# Minibinder interface with nicotinamide riboside kinase 2

The target is nicotinamide riboside kinase 2 isoform X1 from Planococcus citri.

Target sequence: MSSWIVVGFGGVTCGGKTTISNELHKMIPNSVIIHQDDYFHPMGSEVLEYIEEVQHYNWDTVTAIDSERMINDVKQIISCKSHGDGGVLIVEGTLVLHIEQLRRLCDFKYYLTLPYTISKQRRCRKNYEIPDPPLNFDKIVWPAYLRHTEQLEQLDSTIRFVDTNDNDESTVIRNIMSDLSSVRTFNTPSNR

Starting binder: NEEEEKIAEILKEIALKLIPKLDEEDEIAKDIELRSALRKFERNGNLKPLIELLKSIVEAVKKQ

Predicted starting complex, target first:
């Protein structure tokens, strides 16, 4: 029905999801990226859980994301006929794969991992102008990541876990391009 | 800053005039990308994603 290949990227904060997605988009002219970061509920929303100990909202849970709006945007893209004989939709975000409807739409699923120390260091640099509250990473972000990682290991054996500390970006990209090439979107019947 | 906000608003207005000229797939995709680029500007003041998006919209219109 749809000629779109859907690629989902989940995983650790600052694990390279956005960087890898942007590089794939440059390599695949008929591609679109949807960023989960664009779908968080606004501050003050009643669905957001406030954590008094940290003095911060819990942004690291599925309920912080407007999943319905994100799912609808994904469905809008894939319901269109793609240019040529196929398009690639890249859906990236920490919790993309934890939203069942998004996960089920993905043809390929990658979950990026990092060691604690590297993830924390990168998170601090990313937010240096508006830093996280002091306890946010250790009380909310990292524990949520560990829980979410364990959940996915049990949910879907087709998810490829990628240690982005041990694998450089070009190797990850090459492996993803190999996966995409194995499926080819032009499965037209042969005249044979 | 105030100058950059004015620039972003002009780029947004141009994009909104051009996006409807695209076919359905490109229109939907570019609208989603525009919302993303505007949020990036709001978050960190970076105009580059919006500029690059506008370039891609212009190219897509020229090919149609």
């Amino acid at each position: 029905m749809s000629s779109w290949i859907v690629v989902g990227f989940g995983g650790v904060t600052c694990g390279g999801k956005t960087t890898i997605s942007n590089e794939l988009h440059k390599m695949i002219p008929n591609s679109v990226i949807i960023h989960q970061d664009d779908y968080f509920h606004p501050m003050g929303s009643e669905v957001l859980e406030y954590i008094e100990e940290v003095q911060h909202y819990n942004w690291d849970t599925v309920t912080a994301i407007d999943s319905e709006r994100m799912i609808n945007d994904v469905k809008q893209i894939i319901s269109c006929k793609s240019h040529g004989d196929g398009g690639v939709l890249i859906v990236e975000g920490t919790l993309v794969l934890h939203i069942e409807q998004l996960r089920r739409l993905c043809d390929f699923k990658y979950y990026l991992t990092l060691p604690y120390t590297i993830s924390k260091q990168r998170r601090c640099r990313k937010n240096y102008e508006i830093p996280d509250p002091p306890l946010n990473f250790d009380k909310i972000v990292w524990p949520a990541y560990l829980r979410h990682t364990e959940q996915l290991e049990q949910l879907d054996s087709t998810i490829r876990f990628v240690d982005t500390n041990d694998n450089d970006e070009s190797t990850v990209i090459r492996n993803i391009m190999s996966d995409l090439s194995s499926v080819r979107t032009f499965n037209t019947p042969s005249n044979r | 800053n105030e100058e950059e906000e004015k620039i972003a608003e002009i780029l947004k207005e141009i994009a909104l005039k051009l996006i409807p000229k695209l076919d359905e797939e490109d229109e939907i995709a570019k609208d989603i990308e525009l919302r993303s680029a505007l949020r990036k500007f709001e978050r960190n003041g970076n105009l580059k994603p919006l500029i690059e998006l506008l370039k891609s919209i212009v190219e897509a219109v020229k090919k149609q």

All structures and effects here come from comparing computed predictions, not from measurement.

## The target strands around Trp4 and Val32

Mutating binder glutamate 33 to proline pushes predicted binding downward from the starting design, which remains the reference (the best design so far). Glu33, in binder helix 2, only grazes target His25 and Val32, yet the variant cannot be placed reliably on the target. Proline lacks a backbone amide hydrogen and may distort the helix.

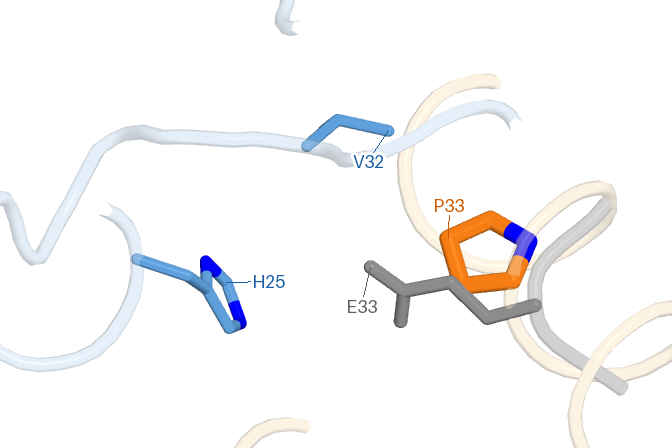
Glutamate 33 to proline near target His25 and Val32, with the old side chain gray, the new one orange and target residues blue. Dashes in these pictures mark polar contacts in a single prediction; some don't hold up in repeat predictions, and the text doesn't count them.

Glutamate 25 to asparagine plus isoleucine 32 to methionine, versus the reference: far weaker predicted binding. Binder Glu25 lies against target Trp4, Ser82 and His83 and hydrogen-bonds to the His83 backbone, while binder Ile32 meets target Ile34, Asp73 and Ile77. The variant has no dependable placement. Flexible methionine may fit less well than branched isoleucine, but the two mutations cannot be separated.

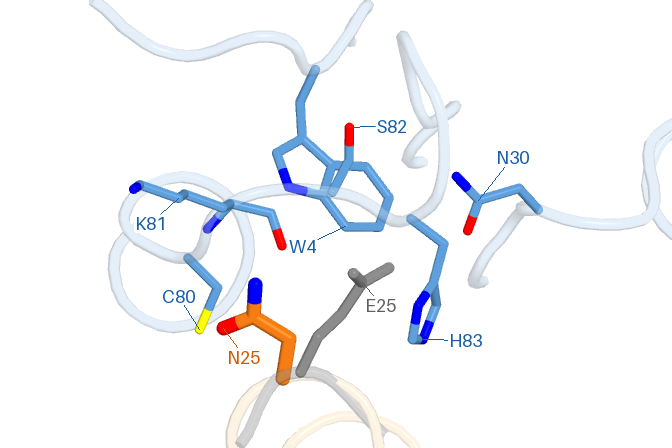
Glutamate 25 to asparagine, overlaid on the earlier design's pose, near target Trp4, Ser82 and His83.

## The target's Asp38 patch and neighboring strand

In silico, arginine 39 to asparagine with lysine 40 to arginine should raise affinity. Binder Arg39 rests against target Asp38, whereas the shorter Asn39 hydrogen-bonds to it. Binder Arg40 settles against target His35, which lysine only brushes, perhaps because a flat guanidinium group suits the ring. Binder Ile28 also gains contact with target Cys80. Either mutation could be responsible, and both enter the reference.

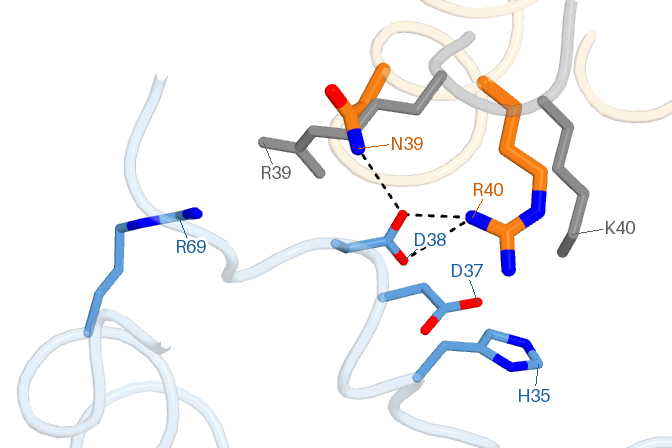
Arginine 39 to asparagine and lysine 40 to arginine, with target His35, Asp37, Asp38 and Arg69.

For the variant with arginine 35 to tyrosine and arginine 43 to leucine, the interface is predicted to bind far worse. In the reference, binder Arg35 forms a salt bridge with target Asp73, though close to the like-charged target Arg69. Binder Arg43 pairs with target Asp38 and hydrogen-bonds to the backbone of target Asp37. The variant's position is uncertain, possibly because it removes two positive charges facing acidic residues at once.

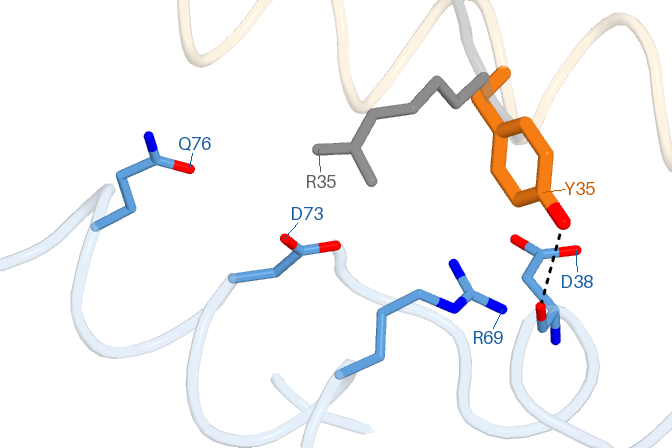
Arginine 35 to tyrosine near target Arg69 and Asp73.

Glutamate 5 to arginine with glutamate 33 to phenylalanine: a large regression in predicted binding. Binder Glu5, in helix 1, has no lasting target contact, and Glu33 only skims target Val32. These contacts do not explain why the variant lacks a convincing bound arrangement.

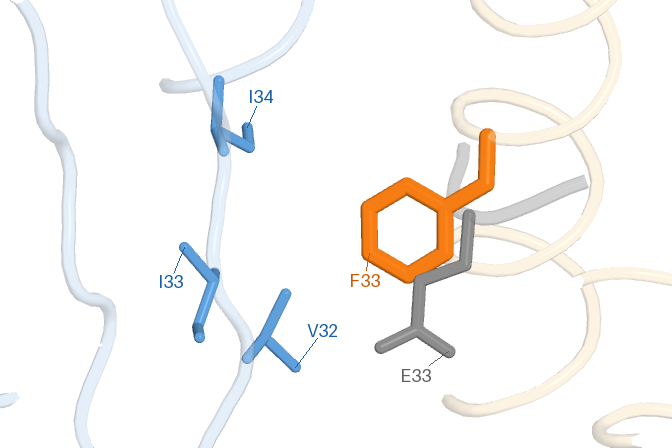
Glutamate 33 to phenylalanine beside target Val32, Ile33 and Ile34.

Assessed for binding, the variant with arginine 35 to lysine and arginine 40 to leucine is expected to hold about as strongly as the reference, which is kept. Neither new side chain steadily touches the target, so the salt bridge to target Asp73 and the contact with target His35 appear dispensable together. Relief of repulsion from target Arg69 may offset their loss.

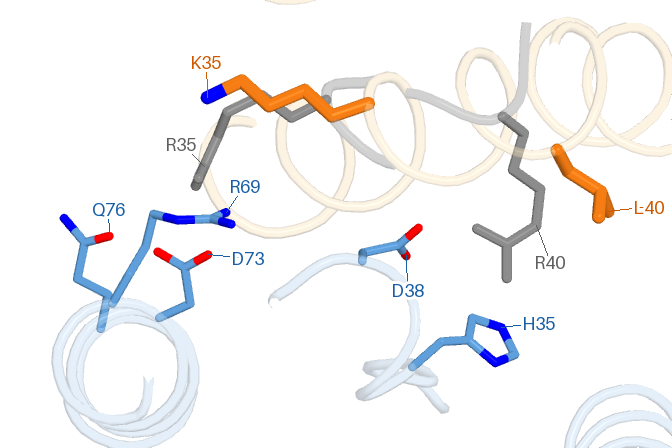
Arginine 35 to lysine and arginine 40 to leucine, with target His35, Arg69 and Asp73.

## The middle of binder helix 2

Alanine 29 to serine with isoleucine 32 to glutamine pushes predicted binding sharply downward. Binder Ala29 lightly touches target Val32, and binder Ile32 sits against target Asp73 and Ile77. The variant finds no reliable placement. Both mutations bring polar groups to a largely nonpolar surface, where they probably shed water for little return.

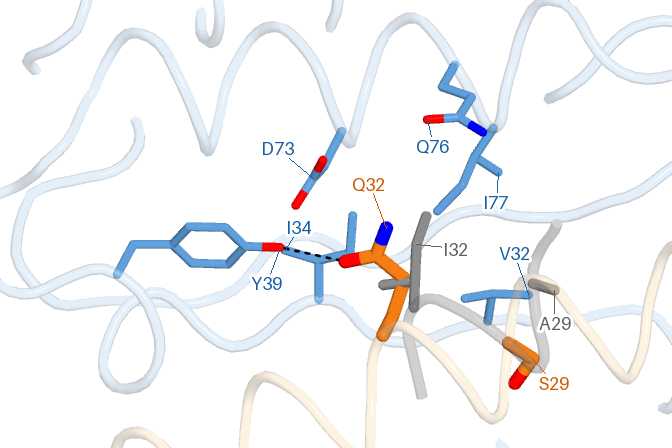
Isoleucine 32 to glutamine and alanine 29 to serine, with target Val32, Ile34, Asp73 and Ile77.

Glutamate 33 to isoleucine versus the reference: far weaker modelled binding. A glancing contact with target Val32 gives way to an uncertain complex. A nonpolar side chain might seem a natural partner for valine, and the contacts do not account for the loss.

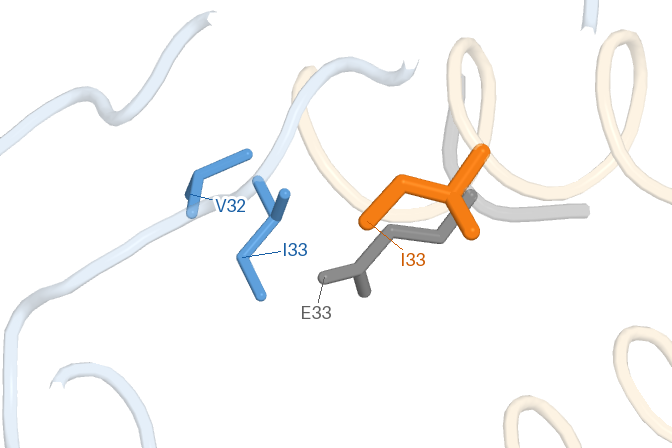
Glutamate 33 to isoleucine beside target Val32 and Ile33.

In silico, glutamate 33 to asparagine with asparagine 39 to arginine should lower affinity greatly. Binder Glu33 grazes target Val32 and binder Asn39 hydrogen-bonds to target Asp38, but the variant cannot be positioned with confidence. Since the starting design accommodates Arg39, suspicion falls more on position 33, although this pair does not isolate it.

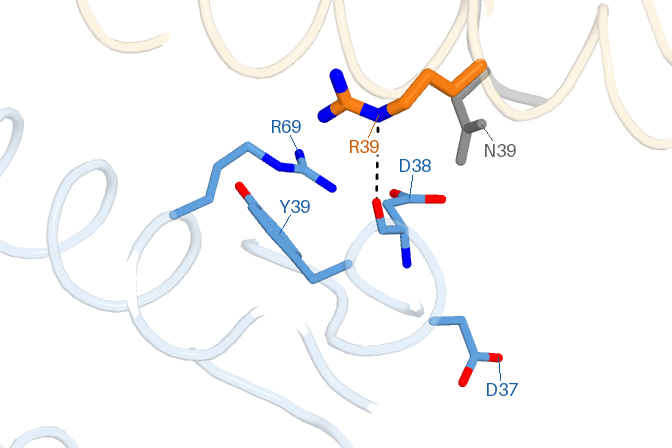
Asparagine 39 to arginine near target Asp37, Asp38 and Arg69.

With isoleucine 28 to tyrosine and asparagine 39 to lysine, the interface is predicted to bind worse. Binder Ile28 nestles against target Gln76, Ile77 and Cys80, whereas the bulkier tyrosine only brushes Gln76. Binder Lys39 contacts target Asp38 and hydrogen-bonds to its backbone, but brings positive charge close to target Arg69. Poorer packing, repulsion or both could explain the decline.

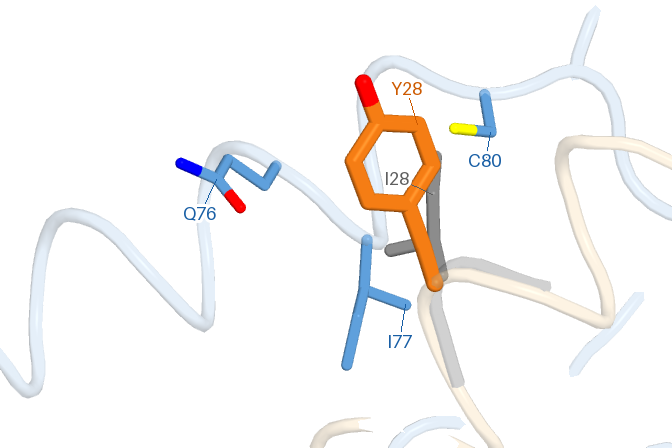
Isoleucine 28 to tyrosine beside target Gln76, Ile77 and Cys80.

Glutamate 33 to arginine: a large regression from the reference in computed binding. The charge reversal replaces a faint contact with target Val32 and leaves no trustworthy placement. Proline, isoleucine and arginine each do harm alone, suggesting that glutamate contributes something its contacts do not reveal.

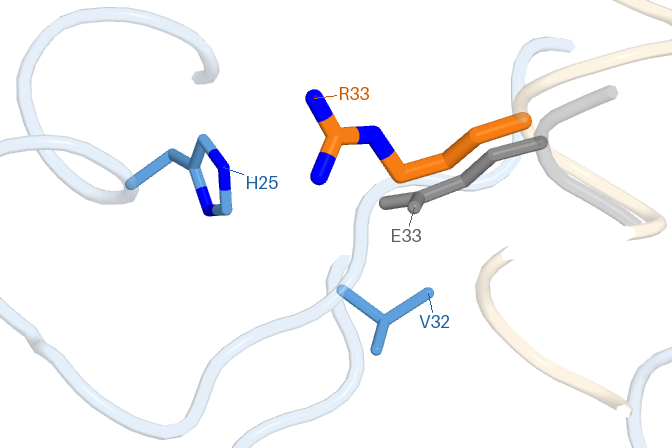
Glutamate 33 to arginine near target His25 and Val32.

## Target Trp4 and the Cys80 loop

The glutamate 25 to methionine variant is predicted to bind more strongly than the reference, and replaces it. Binder Glu25 touches target Trp4, Ser82 and His83, with a hydrogen bond to His83. Methionine keeps Trp4 and trades the others for target Cys80, plausibly a good match for its nonpolar side chain. Binder Ala29 also sits more firmly against target Val32, while binder Ile28 loses target Cys80.

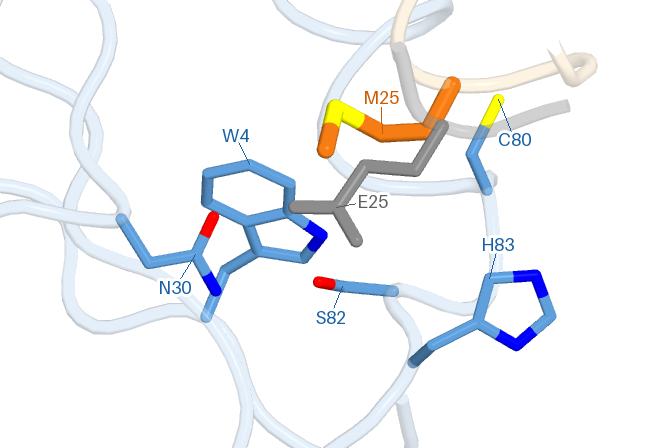
Glutamate 25 to methionine, with target Trp4, Cys80, Ser82 and His83.

Methionine 25 to aspartate with alanine 29 to isoleucine pushes predicted binding sharply upward, and both mutations join the reference. Where binder Ala29 reaches only target Val32, isoleucine spans target Trp4, Val32, Ile77 and Cys80. Binder Asp25 gives up Trp4, keeps Cys80 and meets target Lys81, hydrogen-bonding to its backbone. Isoleucine probably fills a hydrophobic patch while aspartate secures the adjoining loop, though neither is tested alone.

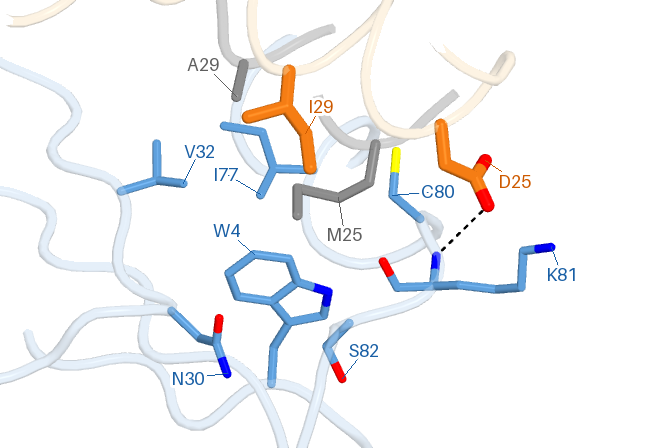
Methionine 25 to aspartate and alanine 29 to isoleucine, with target Trp4, Val32, Ile77, Cys80 and Lys81.

## The surfaces at target Asp38 and Gln76

Lysine 21 to glutamine plus serine 36 to isoleucine, versus the reference: roughly equivalent predicted binding, so neither is kept. Binder position 21, in helix 1, makes no stable target contact with either side chain. Binder Ser36 hydrogen-bonds to target Asp38, whereas isoleucine simply leans against it. Binder Arg40 exchanges its hydrogen bond to target His35 for a salt bridge with Asp38, which may compensate.

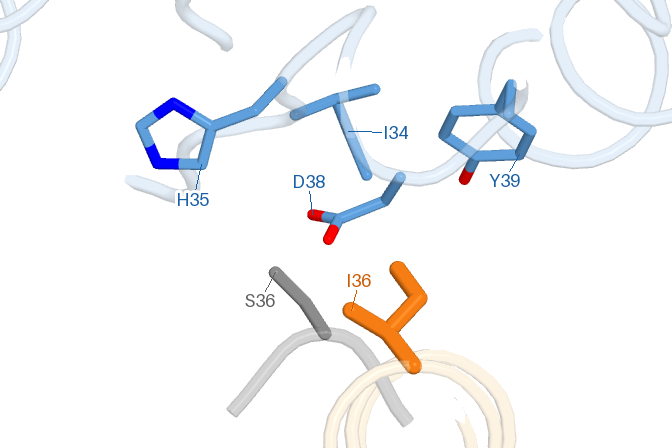
Serine 36 to isoleucine near target Ile34, His35, Asp38 and Tyr39.

In silico, isoleucine 28 to leucine with asparagine 39 to serine should leave affinity about the same, and the reference stands. Leucine, similar in size and character, preserves the contacts with target Gln76 and Cys80. Binder Asn39 by now only skims target Asp37 and Asp38, and serine likewise skims Asp38, so there is probably little to lose.

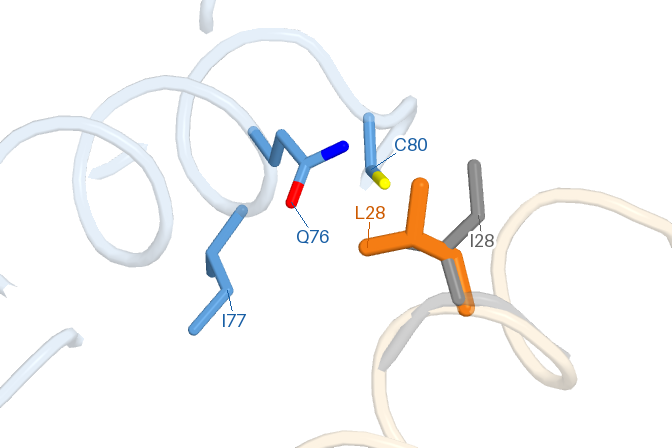
Isoleucine 28 to leucine beside target Gln76, Ile77 and Cys80.

## The whole interface

The best design carries glutamate 25 to aspartate, alanine 29 to isoleucine, arginine 39 to asparagine and lysine 40 to arginine. It is predicted to bind far better than the start, with a confidently modelled interface.

Final binder: NEEEEKIAEILKEIALKLIPKLDEDDEIIKDIELRSALNRFERNGNLKPLIELLKSIVEAVKKQ

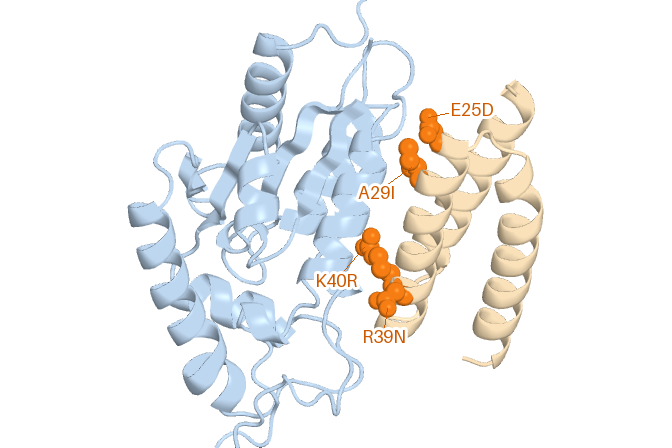
The final complex, with the target pale blue, the binder pale orange and side chains that differ from the start as orange spheres.

The predictions favor a binder whose helix 2 presents branched, nonpolar side chains at positions 28, 29 and 32 to the target surface around Trp4, Val32, Ile77 and Cys80. Isoleucine suits all three, and leucine appears acceptable at 28. Beside this core, methionine improves on glutamate at binder position 25, and aspartate paired with Ile29 does better still, while binder Asp26 hydrogen-bonds to target His83.

Farther along the helix, the favored contacts are polar: binder Ser36 and Arg43 meet target Asp38, and binder Arg40 meets target His35. Binder positions 35, 36 and 40 tolerate some change, and a small polar residue suits 39.

The predictions also favor keeping binder Glu33, despite its modest contact. They argue against polar residues at 29 and 32 together and against replacing both Arg35 and Arg43 with uncharged residues. Methionine at 32, asparagine at 25, tyrosine at 28 and positive charge at 39 also look unfavorable, though each is judged only alongside another mutation.